# Mutating a nanobody against a helix-turn-helix protein

The target is a helix-turn-helix domain-containing protein from Paenibacillaceae.

Target sequence: MKKRQLSPLGIIIKTRLMEMGKTQYQLACEIGTSSNYIYLILVGERSGKTYIPKIAEALGMDTHELSRTA

Starting nanobody, numbered sequentially rather than by an antibody scheme: DVQLVESGGGLVQPGGSLRLSCAASGFTISNSVMGWFRQAPGKEREFIGAIIVAINLPFYAISEKGRFTISRDNSKNTLYLQMNSLRPEDTAVYYCAKIDVSEDDDAGGFRYWGQGTLVTVSS

Here is the predicted structure of the unmutated complex.
């Protein structure tokens, strides 16, 4: 399987990464997790709830807004 | 051909409100991620927010918290930006965009831009 459908949370995260010029790898490093875990969040295999505050901070987003999609 | 035409810009006083429209043609917005950006003179283009149109789910940059609302009307193939409590710092050319999103860890850009509509906030 070459491409997976992104979850709504995944679309939000990816859109912000693209706008900021930040890679998924860089996000993983900033929040203290693996690139594979970021990928699993993007495609909806993991909720990412534990990391939502760090993800929101890294993406310059409101934690509350982001957590509502997790 | 994909085309995006912004309208509704103009001169507004501080504290005022303005509603921008983005008429899309050449594609159906209901299957797209659509966004709003702005660029003030001498500054880099700034992300305001976007909407996952199919599920009517907007999301915003933290700097625009609570003042701007993105909506859509699928029957008119049109995206909207409602701007409230406007300040002189909101003076900019406002752009809508069709945003391409994928799982690839590529630097994917925003693919299609309108020509923009000018918003001037001044007494």
């Amino acid at each position: 399987m070459k491409k997976r459908q992104l979850s709504p949370l995944g679309i939000i995260i990816k859109t912000r990464l693209m706008e900021m010029g930040k890679t998924q790898y860089q996000l993983a490093c900033e929040i203290g997790t693996s690139s594979n875990y970021i990928y699993l969040i993007l495609v909806g295999e993991r909720s990412g709830k534990t990391y939502i505050p760090k993800i929101a901070e890294a993406l310059g987003m409101d934690t509350h807004e982001l957590s509502r999609t997790a | 051909d994909v085309q995006l035409v912004e309208s509704g810009g103009g001169l507004v006083q501080p504290g005022g409100s303005l509603r921008l429209s983005c008429a899309a043609s050449g594609f159906t917005i209901s299957n797209s991620v659509m966004g709003w950006f702005r660029q003030a003179p001498g500054k880099e283009r700034e992300f305001i927010g976007a909407i996952i149109v199919a599920i009517n789910l907007p999301f915003y940059a933290i700097s625009e918290k609570g003042r701007f609302t993105i909506s859509r009307d699928n029957s008119k193939n049109t995206l909207y930006l409602q701007m409230n409590s406007l300040r002189p710092e909101d003076t900019a050319v406002y752009y809508c965009a069709k945003i391409d999103v994928s799982e690839d860890d590529d630097a994917g850009g925003f693919r299609y831009w309108g020509q923009g509509t000018l918003v001037t906030v001044s007494s």

Every structure and outcome here comes from a structure prediction model, and none has been measured in the lab.

Round 1. The nanobody takes three mutations: threonine in place of Phe59 in CDR2, and glutamine in place of Asp105 and phenylalanine in place of Gly108 in CDR3. Predicted affinity decreases. In the starting design, Phe59 lies against the target's Ile12, Thr15 and Met61, Asp105 hydrogen-bonds to the backbone of target Gln24, and Gly108 grazes target Met18. The variant cannot be placed on the target with confidence, so there are no new contacts to compare. Removing an aromatic ring from a largely hydrophobic patch is a plausible cost, but any of the three changes could be responsible. The starting design remains the parent, the design on which the next mutation is made.

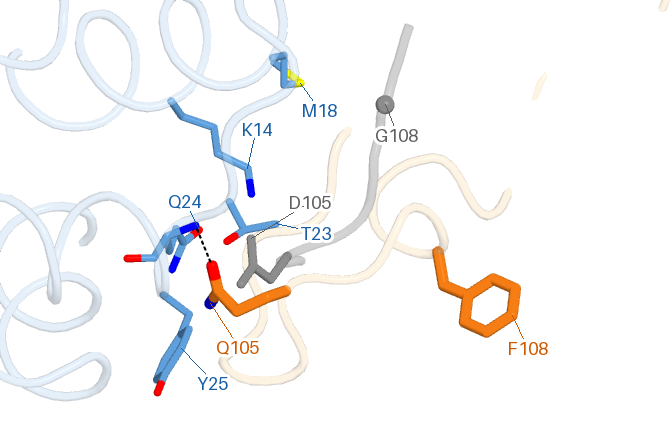
Glutamine in place of Asp105 and phenylalanine in place of Gly108, with old side chains in gray, new ones in orange and target residues, including Lys14, Met18 and Gln24, in blue. In every panel, a dashed line is a polar contact in that particular model; the discussion ignores those that don't recur across predictions.

Round 2. With proline in place of Asp105 in CDR3, the variant outperforms the parent in silico. The aspartate's hydrogen bond to target Gln24 is gone, and proline only brushes the target's Lys14 and Gln24. Nearby, the binder's Ser102 gains a backbone hydrogen bond to target Lys14, while its Glu103 loses one to the backbone of target Arg4. Since proline touches so little, the benefit may come from its ring restricting the loop to a useful shape. This variant becomes the parent.

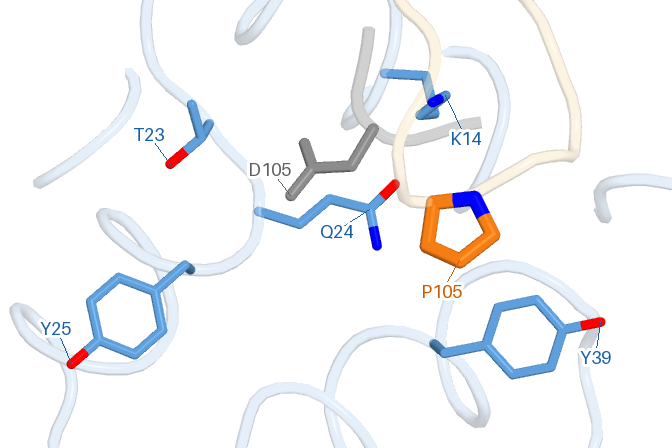
Proline in place of Asp105, near the target's Lys14, Gln24 and Tyr39.

Round 3. Lysine in place of Phe110, in CDR3, leaves predicted affinity about the same. In the current parent the phenylalanine makes only glancing contact with target Met18, and lysine does likewise. That an aromatic ring can give way to a flexible, positively charged chain suggests the ring contributes little. The parent is kept.

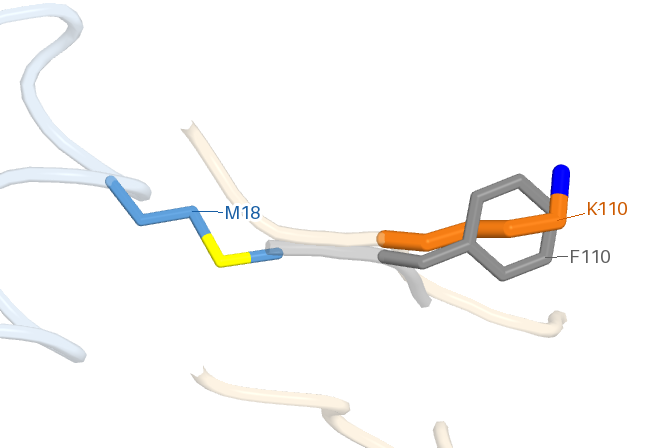
Lysine in place of Phe110, beside target Met18.

Round 4. CDR1 receives phenylalanine in place of Val33, and predicted affinity decreases sharply. The valine sits at the edge of contact with the target's Ile11 and Thr15, whereas the variant has no reliable modelled position on the target. A light contact can look like room to grow, but the likely reading here is that the space is too tight for a benzyl group. Valine stays.

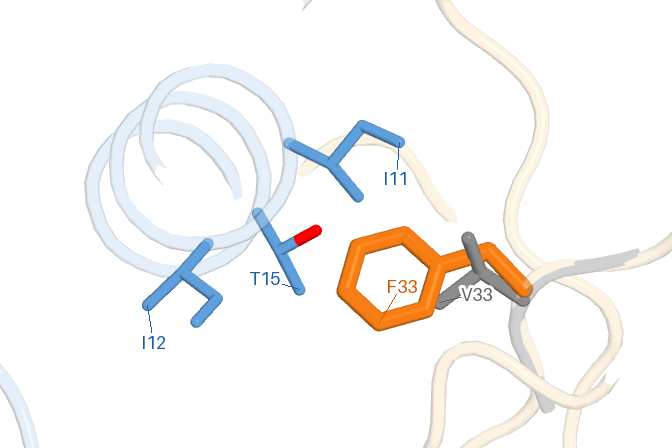
Phenylalanine in place of Val33, with the variant laid onto the parent's pose beside target Ile11, Ile12 and Thr15.

Round 5. With methionine in place of Phe110, the design performs on a par with the parent in silico. The faint contact with target Met18 disappears, and methionine finds no consistent partner. In the framework, the binder's Lys65 comes to rest against target Asp62, to no evident benefit. A flexible hydrophobic side chain seems to offer no more than the ring does, and the mutation is not carried forward.

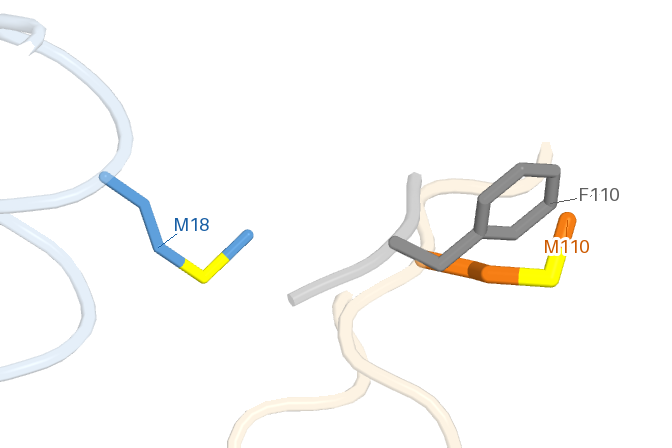
Methionine in place of Phe110, shown with target Met18.

Round 6. Aspartate goes in place of Phe110, and predicted affinity is essentially unchanged. Like phenylalanine, it just reaches target Met18. Aromatic, aliphatic, positive and negative side chains have now all fared alike here, as one would expect of a position on the fringe of the interface. The parent stands.

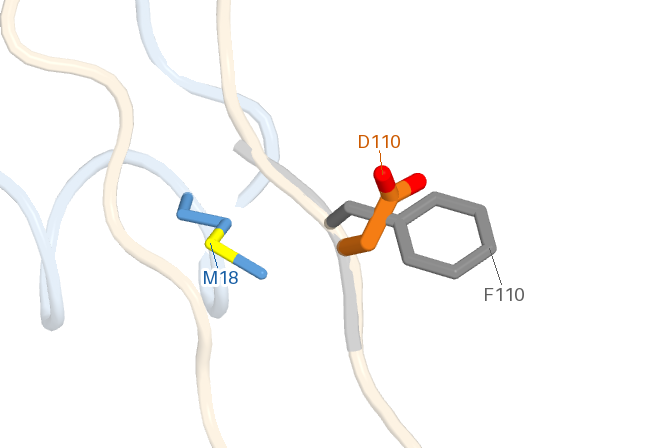
Aspartate in place of Phe110, next to target Met18.

Round 7. A variant with threonine in place of Val101, in CDR3, underperforms in silico by a wide margin. Valine nestles against the target's Leu6, Lys14 and Thr15, while threonine only skims them. The effect spreads: the binder's Phe59 and Ile62 both lose their packing against target Met61, and Ile62 loses its backbone-to-backbone hydrogen bond with target Gly60. Threonine has nearly the shape of valine, with a hydroxyl replacing one methyl, so polarity is the probable culprit. A hydroxyl is costly to take out of water unless it finds a hydrogen-bond partner. Val101 is retained.

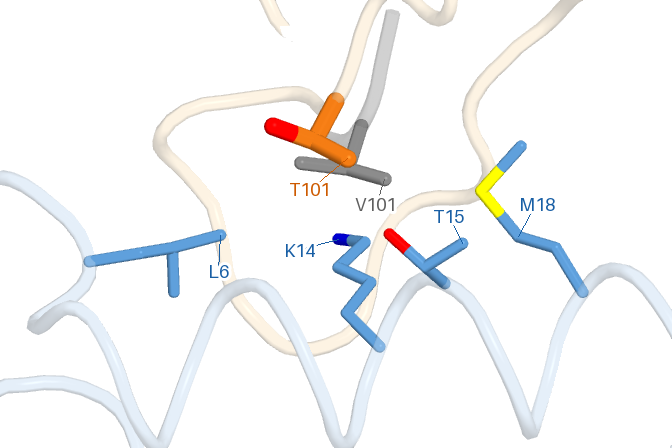
Threonine in place of Val101, among the target's Leu6, Lys14, Thr15 and Met18.

Round 8. Three CDR3 mutations arrive together: glutamate in place of Asp100, aspartate in place of Ala107 and lysine in place of Phe110. Predicted affinity increases. Where Ala107 only grazes target Lys14, Asp107 makes a backbone hydrogen bond to it, and the binder's Glu103 gains contact with target Val43. Glu100 gives up the slight touch that aspartate has on target Met18, while Lys110 keeps the phenylalanine's. The lysine was neutral by itself in round 3, which points to the other two mutations or to the combination. Extra negative charge near Lys14 may help, but no single change can take the credit. All three pass into the new parent.

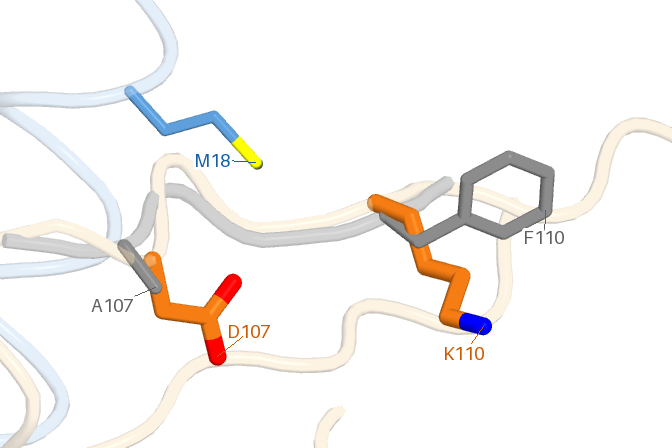
Aspartate in place of Ala107 and lysine in place of Phe110, with target Met18.

Round 9. Proline in place of Gly108, in CDR3, makes no appreciable difference to predicted affinity. Both residues sit at the limit of contact with target Met18. The backbone hydrogen bond between binder Asp107 and target Lys14 is lost, which suggests either that it matters little or that a stiffer loop makes up for it. The parent keeps its glycine.

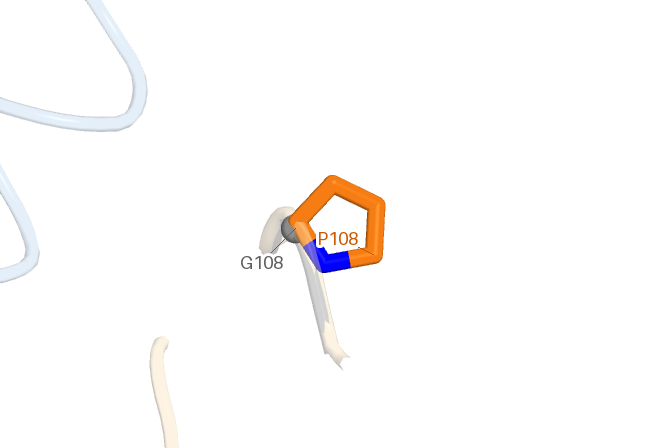
Proline in place of Gly108, with no target residue near enough to be drawn.

Round 10. Late in CDR3, histidine in place of Arg111 gives a design that outperforms the parent in silico. Arginine lies against the target's Met18 and Glu19 and forms a salt bridge with the glutamate. Histidine touches the same pair and makes a hydrogen bond to Glu19 instead. The bond between binder Asp107 and target Lys14 drops out here too. These contacts alone do not explain the gain, although a compact ring may cost less to hold in place than arginine's long, mobile chain. His111 joins the parent.

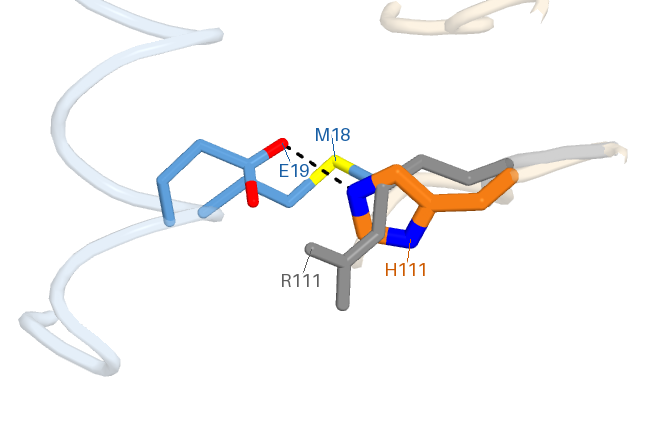
Histidine in place of Arg111, beside the target's Met18 and Glu19.

Round 11. CDR3 takes glycine in place of Ser102, glutamine in place of Glu103 and methionine in place of Gly109. The combination underperforms in silico. Gly102 preserves the backbone hydrogen bond to target Lys14. Gln103 trades the glutamate's packing against target Arg4, Leu6, Tyr39 and Val43 for a backbone-to-backbone hydrogen bond with Leu6. Met109 settles on target Thr15 and Met18, where glycine hardly reaches Met18, and binder Pro105 now meets target Leu6, Tyr39 and Leu42. Meanwhile the binder's Val33, Ile99 and Val101 lose their packing on target Ile11, Thr15 and Leu6, respectively. The new contacts apparently fail to repay the lost ones, though the three mutations cannot be judged separately. None is kept.

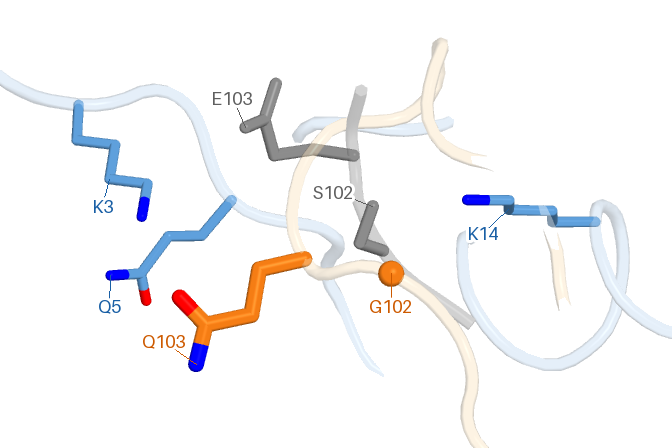
Glutamine in place of Glu103 and glycine in place of Ser102, with the parent laid onto the variant's pose near target Lys3, Gln5 and Lys14.

Round 12. With valine in place of Ile99, near the start of CDR3, predicted affinity decreases steeply. Isoleucine spans the target's Thr15 and Met18, about one helical turn apart. Valine, shorter by a single carbon, holds only Met18. Both side chains are hydrophobic and branch next to the backbone, so the loss seems to be a matter of reach. Isoleucine stays.

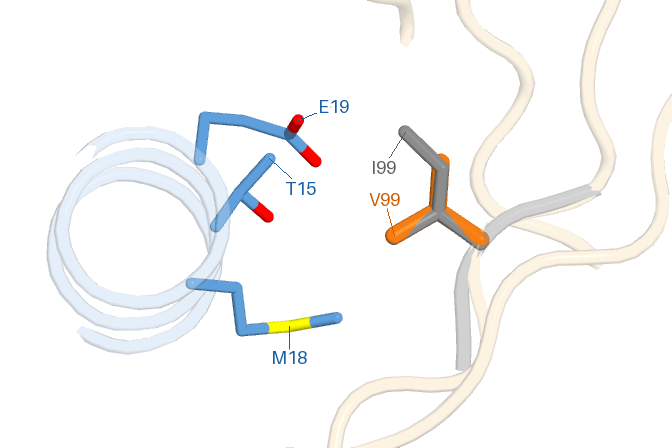
Valine in place of Ile99, facing target Thr15, Met18 and Glu19.

Round 13. Asparagine in place of Ile99 underperforms heavily in silico. It too keeps contact with target Met18 and loses Thr15. In addition, binder His111 loses its hydrogen bond to target Glu19, while a backbone hydrogen bond appears between binder Tyr60 and target Glu65. With a nonpolar and a polar replacement both faring poorly, the simplest inference is that this site needs isoleucine's particular fit against Thr15. The parent is unchanged.

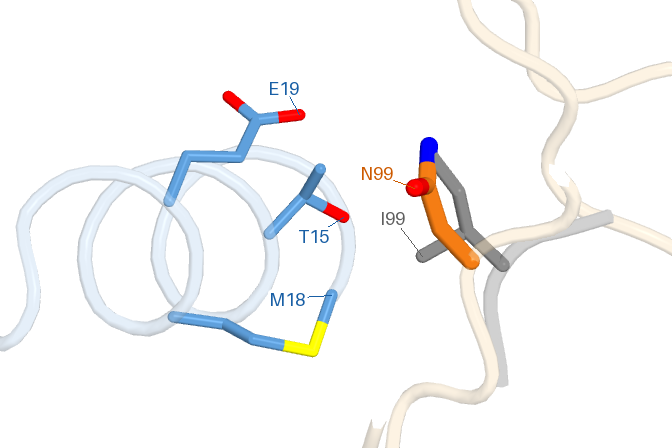
Asparagine in place of Ile99, facing target Thr15, Met18 and Glu19.

Round 14. Leucine goes in place of Val101, and predicted affinity holds roughly level. In this parent, valine rests on the target's Leu6 and Lys14, whereas leucine shifts to Ile11, Lys14 and Thr15. Binder Val33 loses its packing on target Ile11, as does binder Glu103 on target Leu6, so gains and losses may cancel. Set beside the threonine of round 7, this suggests that position 101 tolerates a little extra bulk much more readily than polarity. The parent keeps valine.

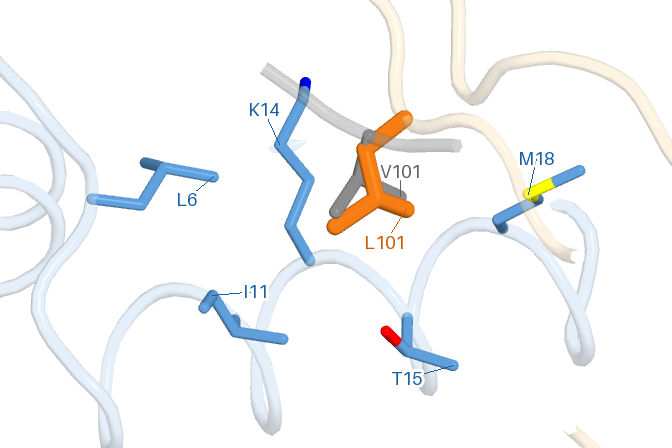
Leucine in place of Val101, among target residues including Leu6, Ile11, Lys14 and Thr15.

Round 15. Tyrosine in place of Phe59, in CDR2, brings a large decrease in predicted affinity. Phenylalanine fits against the target's Ile12, Thr15 and Met61. With tyrosine the nanobody docks differently, and the ring meets Ile11 and Ile12. The only chemical difference is a hydroxyl at the ring's tip, so the original site probably lacks either the room or a polar partner for it. Phe59 is retained.

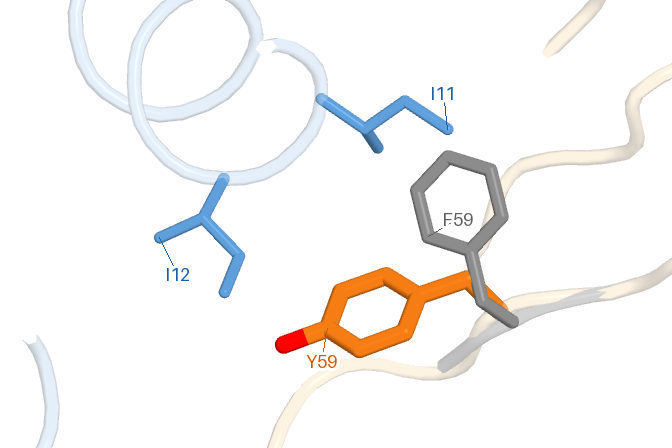
Tyrosine in place of Phe59, with the parent laid onto the variant's pose beside target Ile11 and Ile12.

Round 16. With leucine in place of Ile52, also in CDR2, the variant underperforms in silico. Both isomers lie against the target's Pro8 and Ile11, so their own contacts do not account for the difference. Binder Val33 does lose its packing on Ile11, which hints that moving the branch point disturbs the fit of a neighbor. The mutation is dropped.

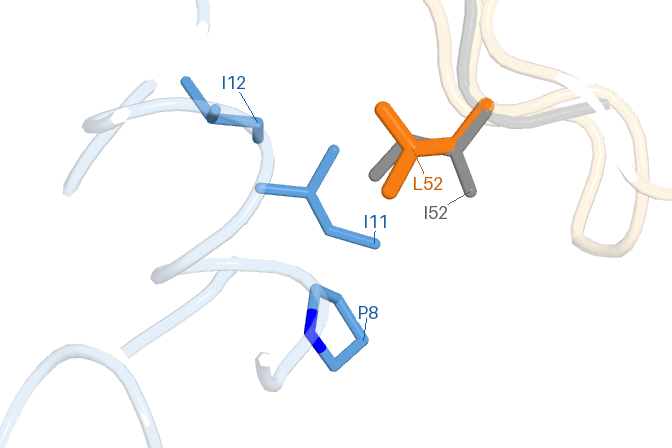
Leucine in place of Ile52, near the target's Pro8, Ile11 and Ile12.

The best design overall is the parent from round 10, which carries Glu100, Pro105, Asp107, Lys110 and His111, all in CDR3. It far outperforms the starting design in silico, though its interface is predicted with only moderate confidence.

Final sequence: DVQLVESGGGLVQPGGSLRLSCAASGFTISNSVMGWFRQAPGKEREFIGAIIVAINLPFYAISEKGRFTISRDNSKNTLYLQMNSLRPEDTAVYYCAKIEVSEDPDDGGKHYWGQGTLVTVSS

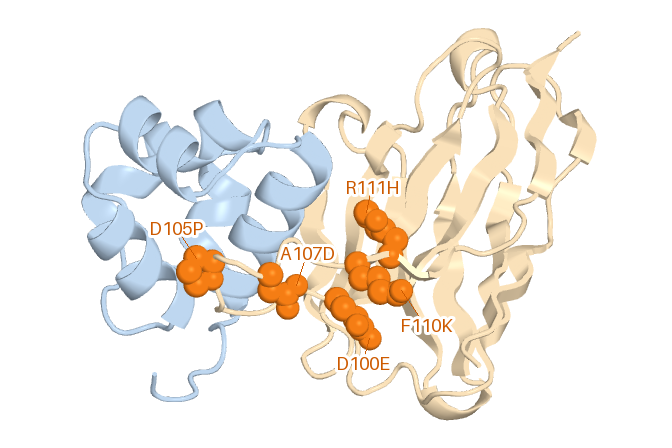
The whole final complex, with the target in pale blue, the nanobody in pale orange and the side chains that differ from the start as orange spheres.

The predictions favor a binder that covers the target's helical surface from Pro8 to Glu19 with closely fitted hydrophobic side chains. On the nanobody, that means phenylalanine at 59 against target Ile12, Thr15 and Met61, isoleucine at 99 across Thr15 and Met18, and valine or leucine at 101 beside Lys14. Around target Ile11, they favor a small valine at 33 and isoleucine at 52. The modelled interface also includes framework residues that were never varied: Phe37 and Phe47 near target Glu19, and Ile62 on target Gly60 and Met61.

Around this core, the predictions favor proline at binder position 105 and histidine at 111, facing target Met18 and Glu19. The binder's Glu100 and Asp107 are supported only as part of a group, its Ser102 and Glu103 make contacts that were never tested singly, and position 110 accepts every side chain tried. The changes to avoid, by these predictions, are mostly subtle ones in the core: a hydroxyl at 59 or 101, a smaller side chain at 99, a shifted branch at 52 or a bulky ring at 33.